Student: The target is a bacterial aminoglycoside phosphotransferase: MNLGEPMAKGNTAEIYLYDNKIVKLFKEYLPGTESMNEAKKQKYAYSCGLPVPNVFEVTKIHDRQAIIMEYVKGVS

The starting nanobody, numbered sequentially, is: QVQLQESGGGLVQAGGSLRLSCAASGNPVSLLVLGWYRQAPGKEREFVAAIDIDGNTKYADSVKGRFTISRDNAKNTVYLQMNSLKPEDTAVYYCASILTDYWGQGTQVTVSS

This is the structural model for those sequences.
Amino acid sequence: MNLGEPMAKGNTAEIYLYDNKIVKLFKEYLPGTESMNEAKKQKYAYSCGLPVPNVFEVTKIHDRQAIIMEYVKGVS
Amino acid sequence: QVQLQESGGGLVQAGGSLRLSCAASGNPVSLLVLGWYRQAPGKEREFVAAIDIDGNTKYADSVKGRFTISRDNAKNTVYLQMNSLKPEDTAVYYCASILTDYWGQGTQVTVSS
């Protein structure tokens, strides 16, 4: 799975656009539960009608934690 | 990285039933978009069924009403219940992690008339 160049970088994660979805790739130094905890909060917010991307998957890509989520155009 | 192992294939008479299993390791199935594909000899691989992390399911038109995808989070396993089997269902069935394009080894299903 080749993600190409990130569309954004931060201290805790890199953001990629892949196959019309957003891939949030967590930095290796973060705890192994970080992606699952964040996705849980985001899924709950989404279920409550808040304007956050829907979470499609919580996985690992090249041994790094990742969240695959909806690409909402005009939101970064 | 998720690893997928299919089982439950075999030889069955038309009108019969089989249940395929896809045992996952390395990631909870409750957090993955998982599905089943099949490939008959000389044909392209085709979509059969999928389940998303919210439990929503999708099916190919050719299997609707006959096949059911489900998962058991405690066993970390996804199933494909295949009823009213037809010779046209003969294929190798693959379990896949759809969004990351990762595949199991496949299990043969043969439906005899």

Tutor: Every structure and outcome here is computed, with nothing measured in a laboratory.

Student: Round one substitutes V33T, T57I and T100R in the nanobody. Val33's backbone hydrogen-bonds to target Glu57, Thr57 has no steady contact, and Thr100 touches target Met1. What happens?

Tutor: Computed binding goes up sharply, making this the reference. Thr33 adds a hydrogen bond to target Phe56's backbone, and Arg100 pairs with target Asp19, though near the like-charged Lys21. Ile57 stays uninvolved. Binder Ile98 gains contacts with target Lys21, Phe56 and Glu57 as Leu99 withdraws from Lys21 and Glu57. The new polar bonds may help, but no substitution is isolated.

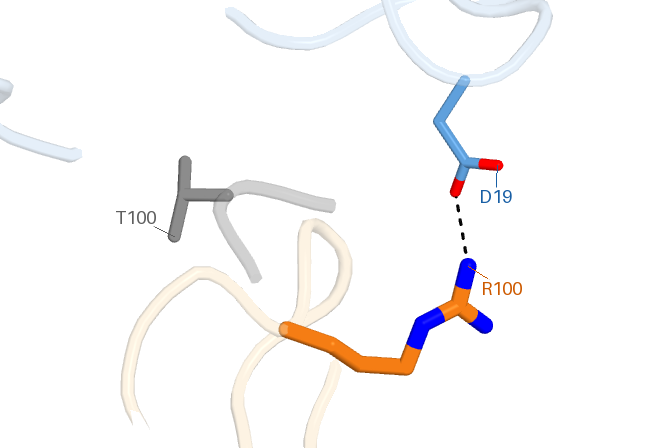
T100R near target Asp19, with the old binder overlaid on the new pose (old side chain gray, new orange, target residues blue). Dashes in these pictures mark polar contacts in a single prediction; a bond that most other predictions lack is treated as absent in the text.

Student: What about L31I and I53D? Leu31 rests on target Met36 and Val58, Ile53 on target Lys43, Val55 and Phe56.

Tutor: The modelled interaction gets far weaker, with no reliable pose. Aspartate's charge probably suits that largely hydrophobic patch poorly.

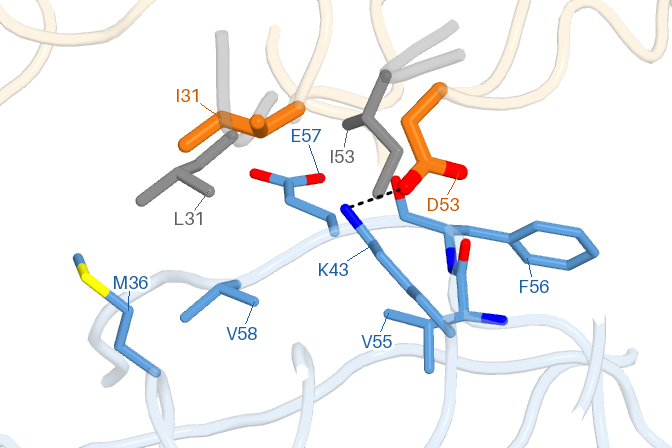
L31I and I53D with target Met36, Lys43 and Val55 through Val58.

Student: Next, T33S and I98G. Thr33 bonds to target Phe56 and Glu57; Ile98 touches both, plus Lys21 and Ile68.

Tutor: The pair is predicted to impair binding severely, leaving the placement uncertain. Serine keeps a hydroxyl, so I suspect the loss of Ile98's side chain.

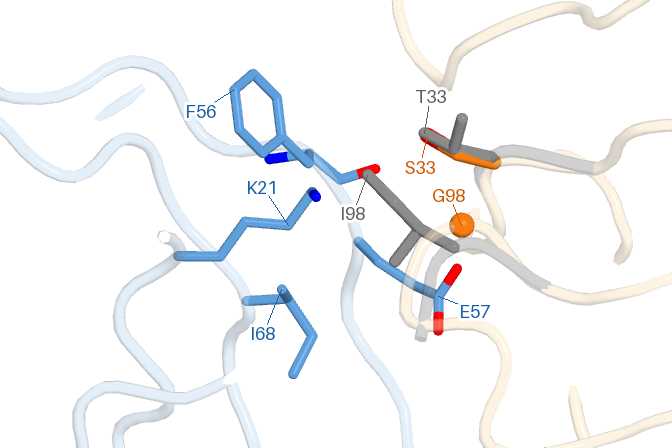
T33S and I98G overlaid on the earlier pose, with target Lys21, Phe56, Glu57 and Ile68.

Student: And L31W, T33V and D101G? Leu31 and Thr33 sit as before, and Asp101 touches target Met1.

Tutor: Computed binding goes down. Trp31 additionally reaches target Ala39 and Lys40, but Val33 cannot make the Phe56 hydrogen bond, Gly101 leaves Met1, and Ile98 loses several contacts. Those losses may outweigh the gain.

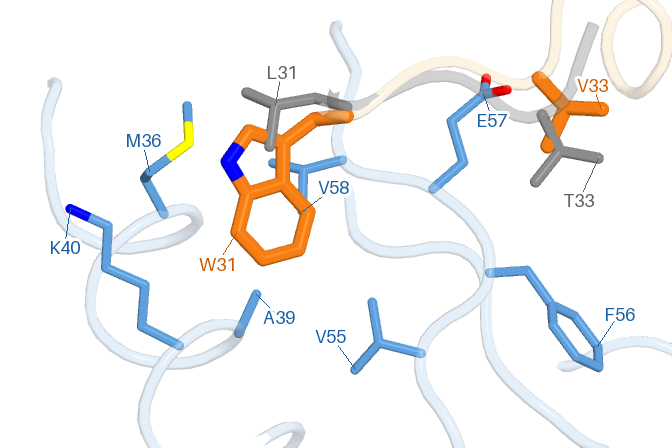
L31W and T33V with target Met36, Ala39, Lys40 and Val55 through Val58.

Student: How about N27F, D54E and R100P? Asn27 hydrogen-bonds to target Val58's backbone; Asp54 and Arg100 form salt bridges with target Lys43 and Asp19.

Tutor: They are expected to reduce affinity greatly, and no dependable pose emerges. Phenylalanine lacks Asn27's amide and proline constrains the loop; either could matter.

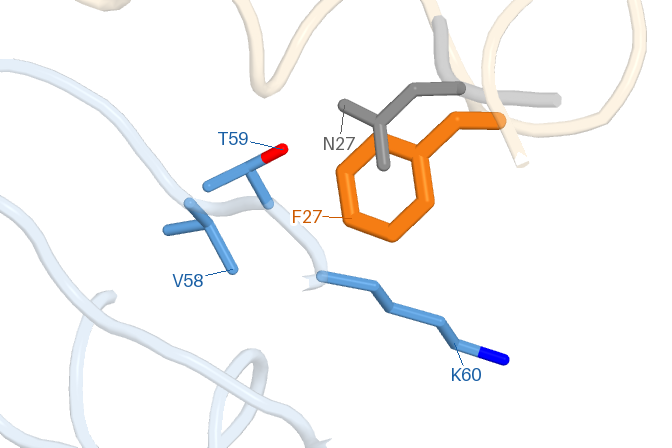
N27F with target Val58, Thr59 and Lys60.

Student: L32W and I53Q? Leu32 leans on target Glu57, and Ile53 covers the Phe56 patch.

Tutor: This variant is predicted to bind much more weakly, without a trustworthy pose. Tryptophan may crowd the target's strand, or glutamine may be too polar.

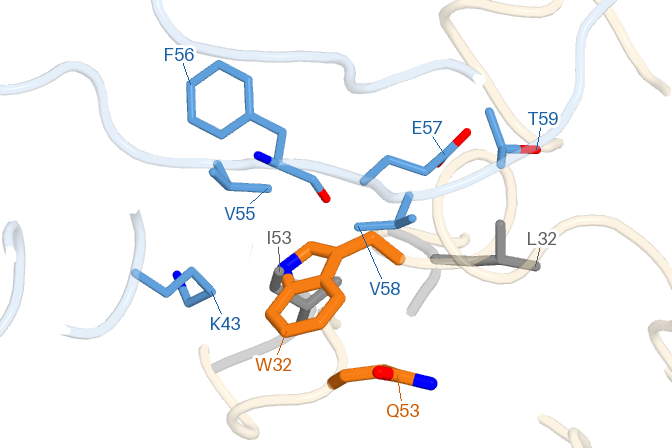
L32W and I53Q overlaid on the earlier pose, with target Lys43 and Val55 through Thr59.

Student: Suppose L31W comes with R100K, replacing the leucine on target Met36 and Val58 and the arginine paired with Asp19?

Tutor: The modelled interaction gets stronger, and this becomes the reference. Trp31 keeps the backbone bond to Val58 and spreads onto the target helix at Ala39 and Lys40. Lys100 has no steady partner, so that salt bridge appears dispensable. The broad ring plausibly helps, which would point to T33V or D101G in round four.

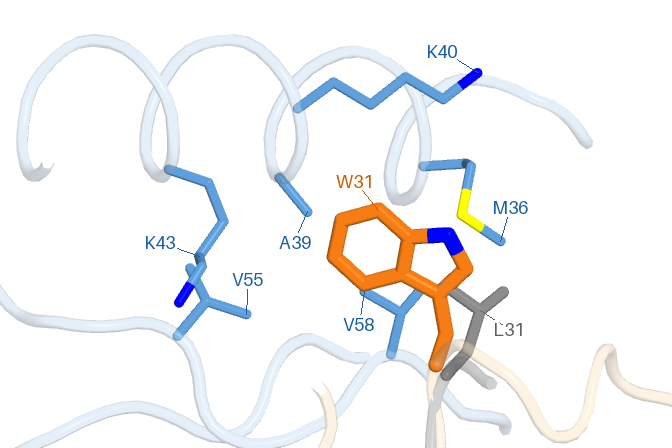
L31W with target Met36, Ala39, Lys40, Lys43, Val55 and Val58.

Student: Now S97G, L99F and D101Y. Ser97 grazes target Glu57, Leu99 touches target Met1, Tyr18, Val23 and Ile68, and Asp101 touches Met1.

Tutor: Computed binding falls steeply. Yet Phe99 adds target Asp19 and Lys21, while Tyr101 reaches target Ile61 and bonds to His62's backbone. The contacts don't explain the drop.

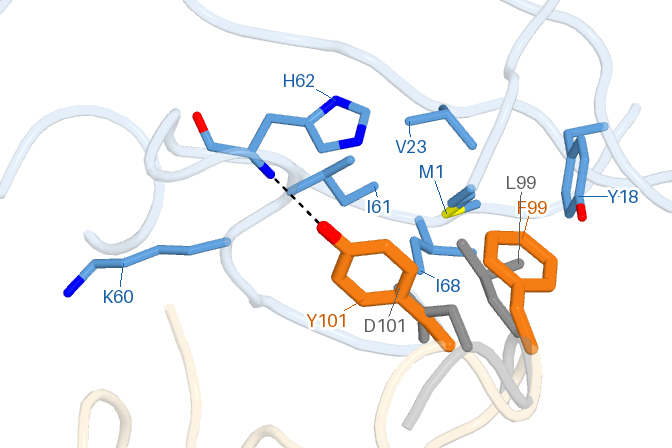
L99F and D101Y with target Met1, Tyr18, Val23, Lys60 through His62 and Ile68.

Student: What of L99S and Y102P? Leu99 occupies that same hydrophobic patch; Tyr102 has no steady contact.

Tutor: They are predicted to impair binding. Ser99 hydrogen-bonds to target Glu57 and Thr59 instead, and Pro102 remains uninvolved. The new bonds may not repay leucine's lost packing.

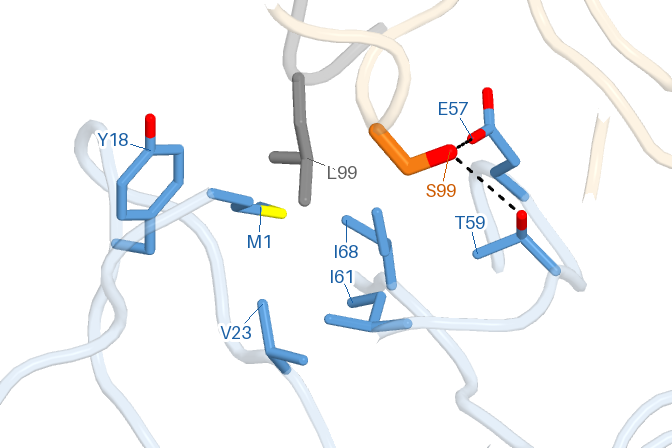
L99S with target Met1, Tyr18, Val23, Glu57, Thr59, Ile61 and Ile68.

Student: Then S97H and I98K? Ser97 skims target Glu57, while Ile98 lies against Lys21, Phe56, Glu57 and Ile68.

Tutor: Expected affinity is greatly reduced, and the pose is unresolved. Lys98 would bring positive charge beside target Lys21 and hydrophobic residues, though histidine might also crowd the site.

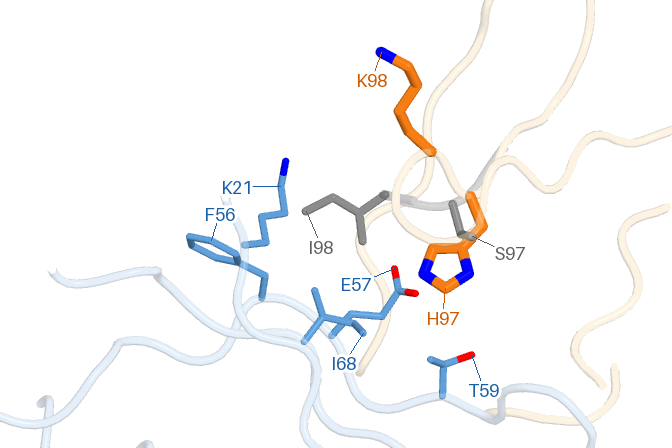
S97H and I98K overlaid on the earlier pose, with target Lys21, Phe56, Glu57, Thr59 and Ile68.

Student: Consider W31L, D54V and S97I. Trp31 covers the target helix, Asp54 pairs with its Lys43, and Ser97 brushes target Glu57.

Tutor: The modelled interaction weakens drastically, with no convincing pose. Leu31 was tolerated earlier, which suggests the lost salt bridge or a bulkier residue 97 contributes.

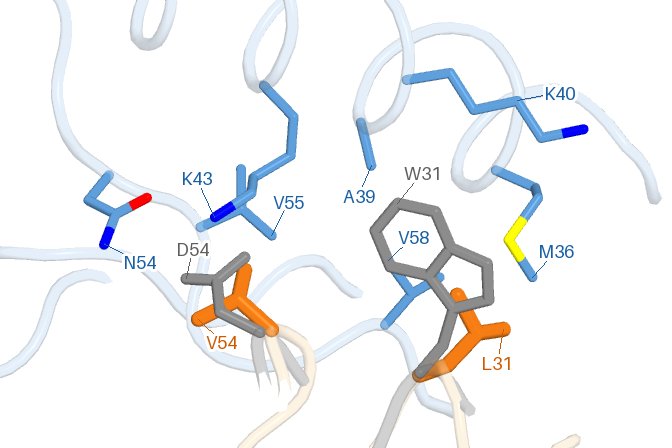
W31L and D54V overlaid on the earlier pose, with target Met36, Ala39, Lys40, Lys43, Asn54, Val55 and Val58.

Student: G26N, L32F and L99V? Gly26's backbone bonds to target Lys60, Leu32 touches target Glu57, and Leu99 sits among Met1, Tyr18, Val23 and Ile68.

Tutor: Computed binding drops heavily, and the arrangement is uncertain. Phe32 may be too large, or Val99 too short.

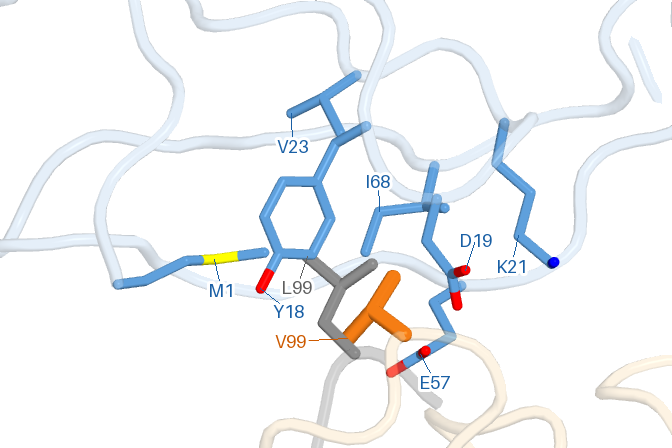
L99V with target Met1, Tyr18, Asp19, Lys21, Val23, Glu57 and Ile68.

Student: What follows from W31F, N56D and K100S? Of these, only Trp31 has steady contacts, on the target's helix and Val58.

Tutor: The variant is predicted to bind far more weakly. Phe31 misses target Ala39, and Asp56 finds no partner. Ser100 bonds to target Glu57 and Thr59, while Ile98 loses contacts with Lys21, Phe56 and Glu57. A shifted CDR3 loop may be responsible.

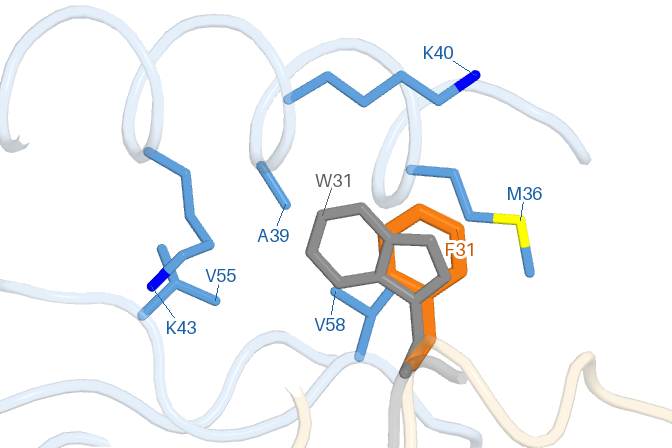
W31F with target Met36, Ala39, Lys40, Lys43, Val55 and Val58.

Student: And I53V with S97R? Ile53 spans target Lys43, Val55 and Phe56; Ser97 hardly meets Glu57.

Tutor: A large reduction in affinity is expected. Val53 retains only Phe56, while Arg97 lies against Glu57 and bonds to target Thr59. Valine may be too short, though arginine's bulk could also hurt.

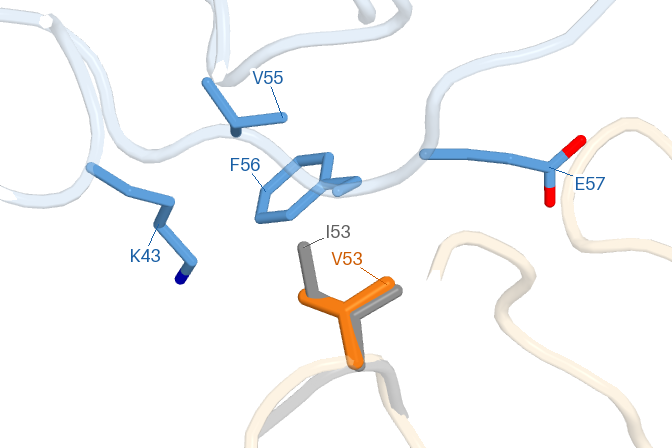
I53V with target Lys43, Val55, Phe56 and Glu57.

Student: How do G26R, I53H and S97D fare? The old residues meet target Lys60, the Phe56 patch and, faintly, Glu57, respectively.

Tutor: The modelled interaction gets much weaker, with no credible pose. Histidine may fit the patch poorly, and Asp97 could repel Glu57.

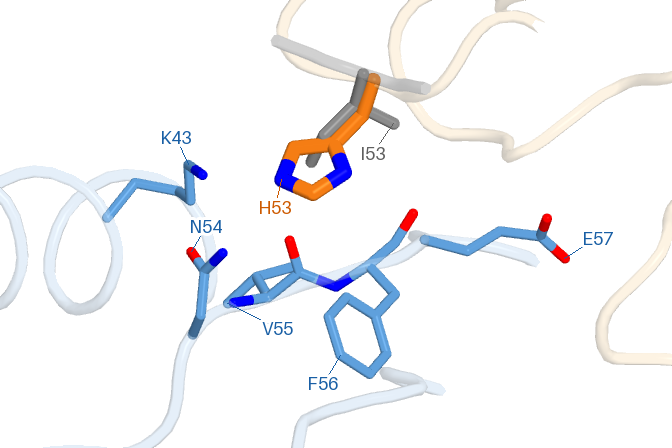
I53H overlaid on the earlier pose, with target Lys43 and Asn54 through Glu57.

Student: What about G26Y and D101F, where Gly26 bonds to target Lys60 and Asp101 touches only Met1?

Tutor: They are predicted to improve binding, giving a new reference. Tyr26 has no steady contact, but Phe101 nestles against target Met1, Leu3, Tyr18 and Ile61. Binder Tyr102 also reaches Met1, and binder Asp54 bonds to target Asn54. Replacing a charge with a ring on that hydrophobic surface is the likely benefit, although Tyr101 featured in round eight's decline.

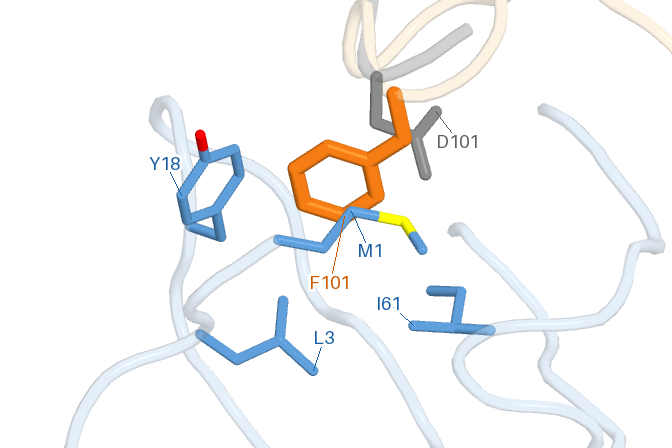
D101F with target Met1, Leu3, Tyr18 and Ile61.

Student: W31V and L99G? Trp31 now covers target Met36, Ala39, Lys40, Lys43, Val55 and Val58; Leu99 touches target Tyr18 and Ile68.

Tutor: Computed binding plunges, and no pose is reliable. Shrinking both side chains probably strips packing from two patches at once.

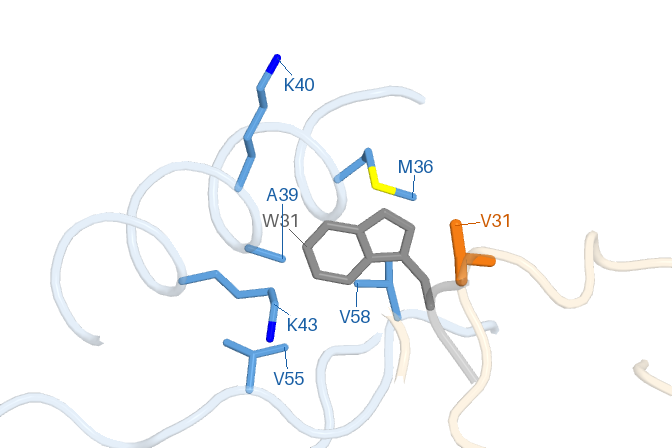
W31V with target Met36, Ala39, Lys40, Lys43, Val55 and Val58.

Student: Which design comes out best?

Tutor: The round sixteen reference, carrying G26Y, L31W, V33T, T57I, T100K and D101F. It is predicted to bind far more tightly than the start, with a confidently modelled interface: QVQLQESGGGLVQAGGSLRLSCAASYNPVSWLTLGWYRQAPGKEREFVAAIDIDGNIKYADSVKGRFTISRDNAKNTVYLQMNSLKPEDTAVYYCASILKFYWGQGTQVTVSS

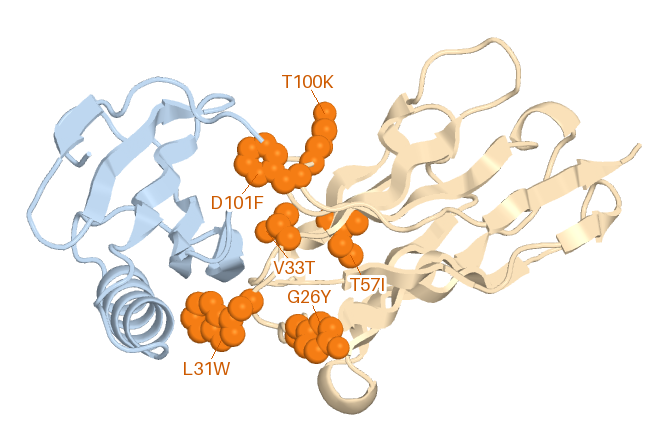
The final complex, target pale blue and binder pale orange, with side chains that differ from the start as orange spheres.

Student: So what does this target want?

Tutor: The predictions favor hydrogen bonds along the target's strand from Phe56 to Val58, supplied by binder Asn27, Thr33 and the backbones of residues 31 and 98. Around these they favor hydrophobic packing: broad Trp31 against the helix, Leu32 on Glu57, Ile53 and Ile98 against Phe56, Leu99 on Tyr18 and Ile68, and Phe101 on the Met1 patch. Binder Asp54 offers a negative charge to target Lys43, whereas position 100 seems to need no salt bridge.

They disfavor shortened or polar side chains at binder positions 53, 98 and 99, aromatics at 32, and replacing Ser97. Since substitutions always came in groups, each individual preference remains an inference.